# Side-chain swaps in a minibinder against PilZ

The starting design was a 65-residue minibinder against the gammaproteobacterial pilus assembly protein PilZ.

Target: MSELRKSQRTMLKCRMRVTHTEIGQIEVKSRDISDGGIFLMTDEFELPPIGSILEGQVQGMMDDAPIIKMEIVRVEADGVGLRFILDDKDSD

Starting binder: PPLSPLERVLIIVEGIKKKIDELRAKGLSKKEVKEKIEPVVFEVTKNMKDPRKPFMVYAHTAVLL

Structure prediction before any mutation:
Amino acid sequence: MSELRKSQRTMLKCRMRVTHTEIGQIEVKSRDISDGGIFLMTDEFELPPIGSILEGQVQGMMDDAPIIKMEIVRVEADGVGLRFILDDKDSD
Amino acid sequence: PPLSPLERVLIIVEGIKKKIDELRAKGLSKKEVKEKIEPVVFEVTKNMKDPRKPFMVYAHTAVLL
């Protein structure tokens, strides 16, 4: 049930700027994206641990493209899976 | 059944792709196409309350440009 109803993941190799106080600002490429998250290919970088919150911004568009918060929820050898954070600061 | 968030994003991106294709067919350069498409992306996303949707529209469009 849940596996068949998971958000569809679309392969999308998009340049992404990722910002975090521990790593500064790096540029990586995504592997795939879905309604709930994104996988970033980060095998050249050391990232903060699971639970860390990063800011991501699409590259190749306007310099003021939307910035979205995302949480590392899975670590693989080649990259990390992140879930998007819907920042309402007031919700759970 | 109602469209999922991703399905709605993909419909929007399909319209953007058609516009990109039209501009390229008119002979506009990569820079000119980008300059004309970026305002369209901004306009179609500016009132979306779910920040994932603008983010995804921008991502898909950047790959097309």

Binder helix 3 supplied most of the interface, setting Phe55 among hydrophobic strand residues and Tyr58 against the loop carrying target Met61 and Met62. Helix 2 met the same loop, while helix 1 reached target Gln8 and Asp35. Below, residues belong to the binder unless marked as target or PilZ.

All structures and outcomes were predicted computationally, without experimental confirmation.

## Step 1: glutamate 38 to leucine, arginine 52 to leucine, alanine 62 to glutamine

Predicted binding was essentially unchanged, so the starting design remained the parent, the basis for further swaps. The leucines gave up hydrogen bonds to the target backbone at Met62 and Asp35. Gln62 gained one at target Gln59, possibly compensating.

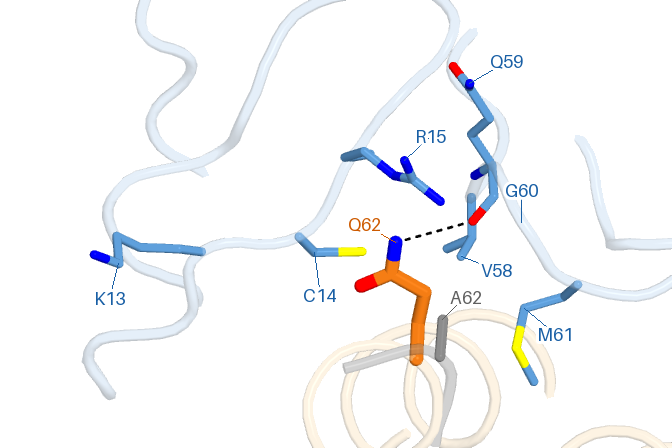
Alanine 62 (gray) to glutamine (orange), with target Cys14, Val58, Gln59 and Met61 (blue). In every panel, a dashed line is a polar contact in that particular model; the text follows the consensus of the predictions, so the two can differ.

## Step 2: glutamate 38 to aspartate, tyrosine 58 to phenylalanine, alanine 59 to leucine

The calculation disfavored these swaps. Phe58 kept the tyrosine's partners, but the shorter Asp38 lost target Met61 and the backbone hydrogen bond. Leu59 reached target Ile33 as Phe55 lost it, suggesting crowding.

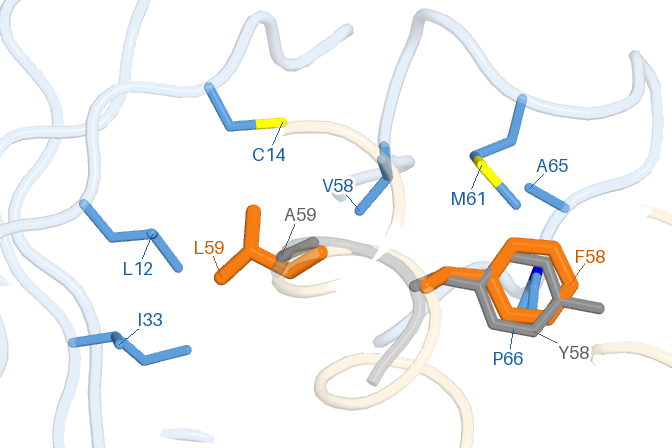
Tyrosine 58 to phenylalanine and alanine 59 to leucine, with target Ile33, Val58 and Met61.

## Step 3: proline 5 to arginine, leucine 6 to lysine

Predicted affinity held steady, and the parent stayed. On helix 1, Lys6 added hydrogen bonds to target Gln8 and Thr10. Arg5 bonded to the backbone of target Asp35 while Arg52 let go, perhaps an even trade.

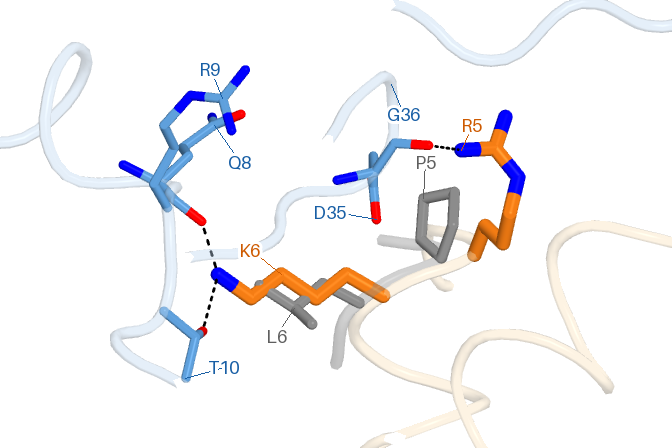
Proline 5 to arginine and leucine 6 to lysine, with target Gln8, Thr10 and Asp35.

## Step 4: glutamate 38 to valine, proline 54 to phenylalanine

Predicted binding was reduced. Phe54 met target Pro66, but the nonpolar Val38 could not hydrogen-bond to target Met62, and Leu6 lost its backbone bond to target Asp35. These losses may have outweighed the added packing.

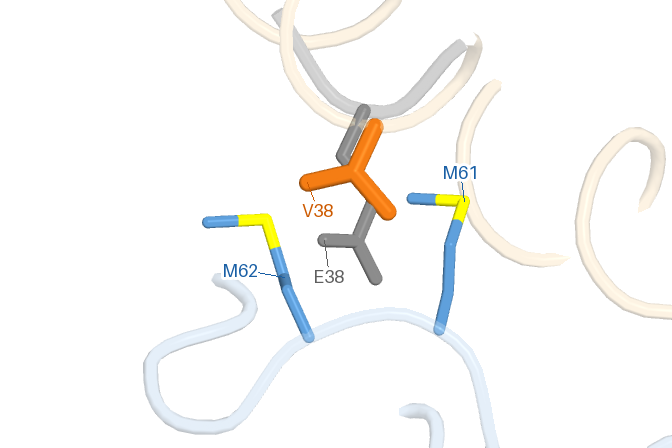
Glutamate 38 to valine, with target Met61 and Met62.

## Step 5: lysine 26 to glutamine, valine 57 to leucine

Predicted affinity rose, and this design became the parent. Neither position touched PilZ consistently before or after, so contacts did not explain the gain. Leucine suits helices better than valine and may have steadied helix 3.

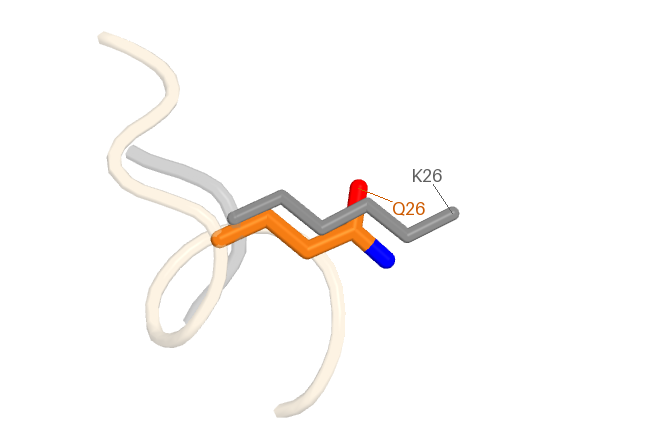
Lysine 26 to glutamine, with no target residue nearby.

## Step 6: leucine 10 to lysine, phenylalanine 42 to tyrosine, lysine 53 to glutamate

The calculation favored this set, and all three swaps were carried forward. On helix 1, Leu10 had only grazed target Thr10, whereas Lys10 lay against it and formed a hydrogen bond, plausibly a better match for that polar residue. Leu6 shifted from target Gln8 to Ile33. Tyr42 and Glu53 lacked lasting contacts, though indirect contributions remained possible.

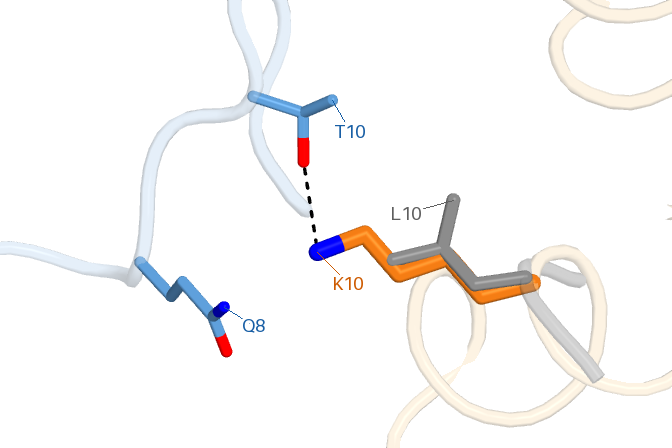
Leucine 10 to lysine, with target Gln8 and Thr10.

## Step 7: arginine 52 to tyrosine, valine 63 to glutamine

Predicted affinity fell sharply. Tyr52 exchanged a bond to the target backbone at Asp35 for one at Ile85, and Gln63 traded packing against target Cys14 for a bond to target Lys13. Glu38 also lost its hydrogen bond, suggesting that the new bonds came at the expense of the wider fit.

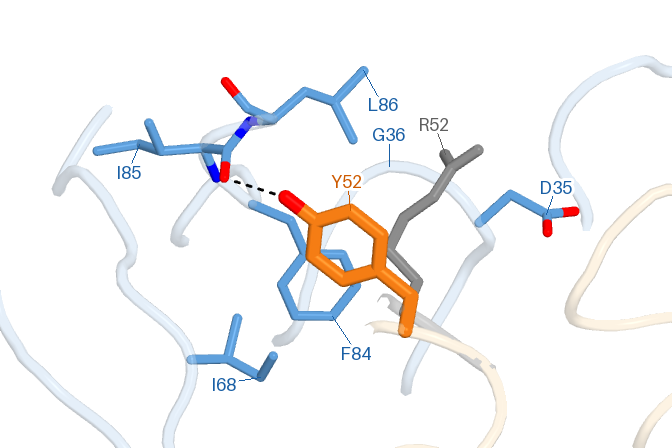
Arginine 52 to tyrosine, with target Asp35, Phe84 and Ile85.

## Step 8: glutamate 35 to serine, proline 39 to alanine

This pair was computed to be about neutral and was not kept. Both helix 2 positions lacked persistent contact with PilZ, before and after.

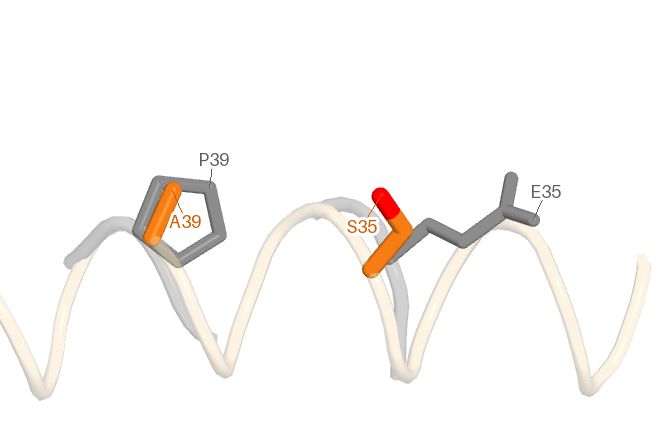
Glutamate 35 to serine and proline 39 to alanine, with no target residue nearby.

## Step 9: leucine 6 to alanine, arginine 52 to tyrosine

Predicted binding was greatly reduced. Tyr52 retained the arginine's partners this time, but the small Ala6 lost target Ile33, Ser34 and the backbone bond to target Asp35. Ser4 and Lys10 lost their hydrogen bonds too, as though helix 1 had loosened.

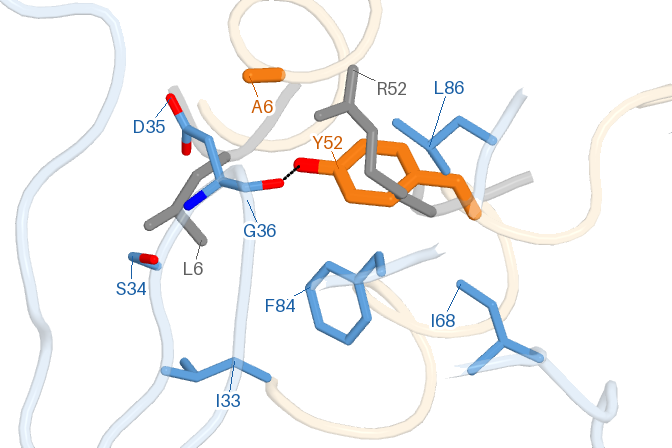
Leucine 6 to alanine and arginine 52 to tyrosine, with target Ile33, Asp35 and Phe84.

## Step 10: leucine 6 to lysine, threonine 61 to tryptophan

The calculation strongly disfavored this pair. Lys6 bonded to target Thr10, which Lys10 lost, and the bulky Trp61 lay against target Met61, which Glu38 lost. Lys6 had been tolerated in step 3, before Lys10 existed, so competition between the lysines, the tryptophan's size, or both may have been responsible.

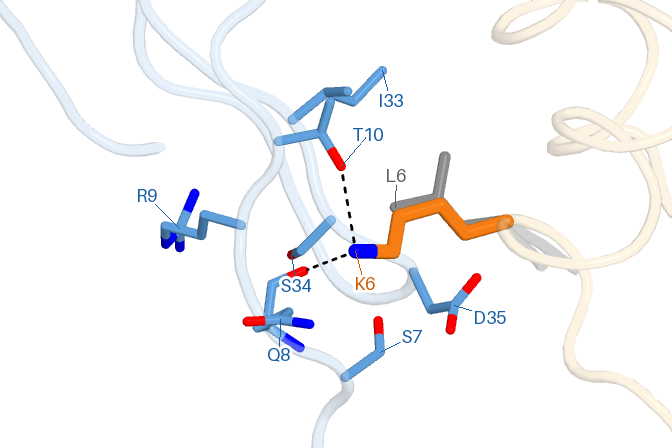
Leucine 6 to lysine, with target Gln8, Thr10 and Asp35.

## Step 11: lysine 10 to glutamate, methionine 56 to isoleucine

A large fall in predicted affinity followed. Glu10, lacking lysine's reach and donor group, lost the bond to target Thr10. The branched Ile56 met target Ile33 instead of Asp35, and Phe55 lost target Ile38. Either swap could have mattered.

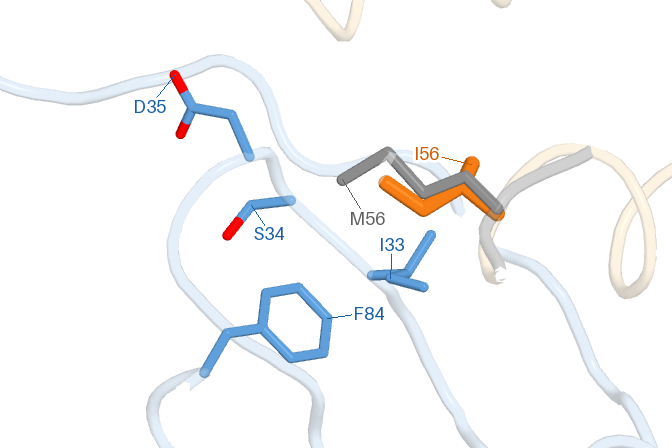
Methionine 56 to isoleucine, with target Ile33 and Asp35.

## Step 12: leucine 6 to histidine, valine 63 to glutamine, leucine 65 to valine

These swaps were computed to be unfavorable. His6 preserved contact with target Ile33 and Asp35, and the terminal Val65 stayed peripheral. As in step 7, Gln63 lost target Cys14 and Glu38 lost its hydrogen bond, hinting that compact, nonpolar valine fitted position 63 better.

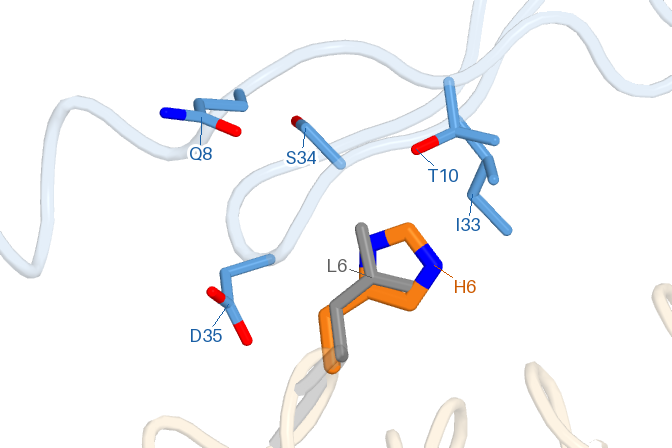
Leucine 6 to histidine, with target Ile33, Ser34 and Asp35.

## Step 13: leucine 6 to valine, glutamate 38 to methionine, arginine 52 to tyrosine

Predicted affinity dropped steeply. Tyr52 kept the bond to target Asp35, but with the shorter Val6, the losses around helix 1 seen in step 9 recurred. Met38 still touched both target loop methionines, without glutamate's hydrogen bond.

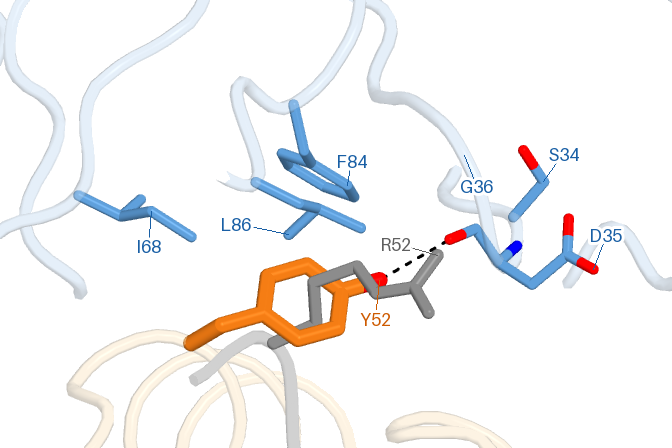
Arginine 52 to tyrosine, with target Asp35, Ile68 and Phe84.

## Step 14: leucine 6 to histidine, histidine 60 to aspartate

The pair was computed to be highly unfavorable. Unlike in step 12, His6 bonded to target Gln8 and Thr10, and Lys10 lost its hold. Asp60 only brushed target Leu12, where histidine had packed; a short, charged side chain probably suited that hydrophobic neighbor poorly.

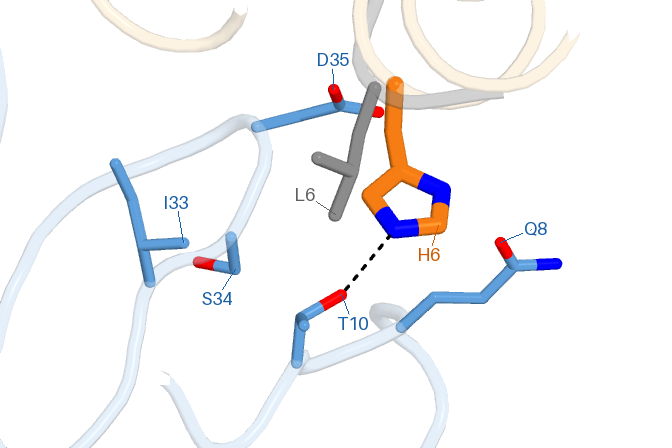
Leucine 6 to histidine, with target Gln8, Thr10 and Asp35.

## Step 15: proline 5 to glutamate, lysine 34 to isoleucine, glutamate 38 to glutamine

Predicted binding was much reduced. Glu5 gained a backbone bond to target Asp35 but brought two negative charges together, a likely repulsion. On helix 2, Ile34 and Gln38 both lost target Met61, and the bond to target Met62 disappeared.

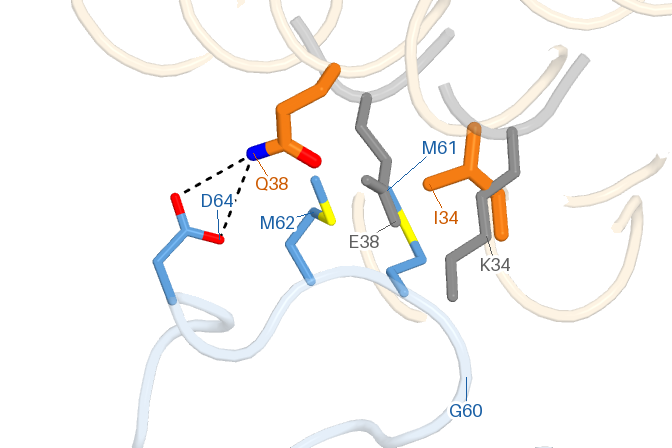
Lysine 34 to isoleucine and glutamate 38 to glutamine, with target Met61 and Met62.

## Step 16: proline 1 to serine, lysine 17 to glutamate

Predicted binding improved, and both swaps were kept. Neither the N-terminal residue nor position 17 on helix 1 engaged PilZ steadily, and Pro54 lost contact with target Pro66. The contacts left this gain unexplained.

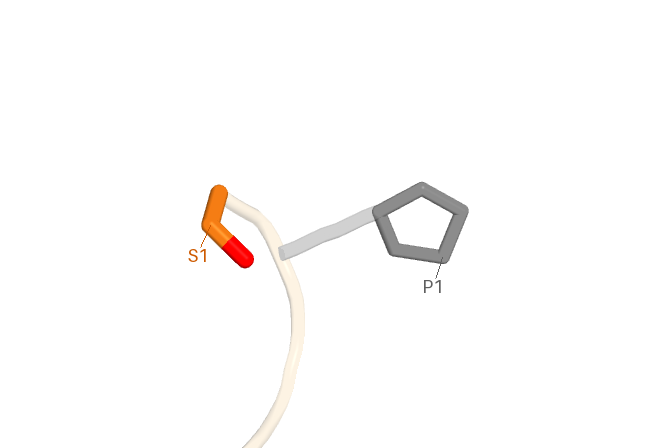
Proline 1 to serine, with the old binder overlaid on the new pose and no target residue nearby.

## The final design and what PilZ wants

The best design combined the swaps of steps 5, 6 and 16. Its predicted binding was greatly improved over the start, and its interface was modelled with confidence.

Final binder: SPLSPLERVKIIVEGIEKKIDELRAQGLSKKEVKEKIEPVVYEVTKNMKDPREPFMLYAHTAVLL

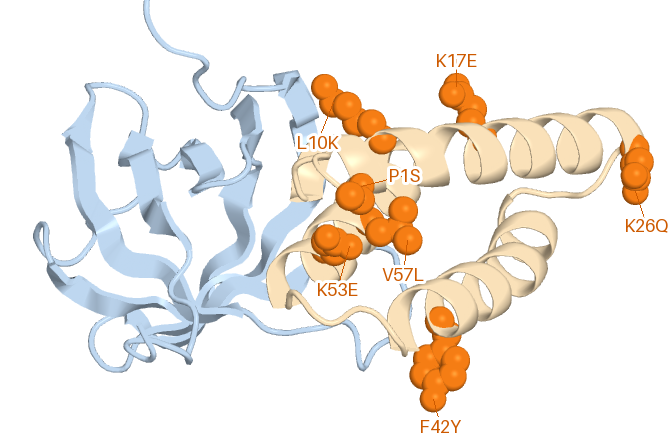
The final complex, with PilZ pale blue, the binder pale orange and changed side chains as orange spheres.

The predictions favored a largely hydrophobic face on helix 3. The aromatic Phe55, never swapped, lay among target Met16, Ile33, Ile38, Val58, Ile68 and Phe84, while Tyr58 met the methionine loop. Small Ala59, the His60 ring and nonpolar Val63 covered target Leu12 and Cys14.

Around that face, the favored designs had leucine at 6 against target Ile33, a long hydrogen-bond donor at 10 for target Thr10, and Lys34 and Glu38 along the methionine loop. Ser4, the Leu6 backbone and Arg52 all bonded to target Asp35. Swaps outside the interface also raised predicted affinity.

Because swaps always came in groups, individual effects remained inferences. Still, the predictions argued against shrinking Leu6, competing with Lys10, or placing acids at 5, 10 or 60, tyrosine at 52, tryptophan at 61 or glutamine at 63. No set that replaced Glu38 was favored.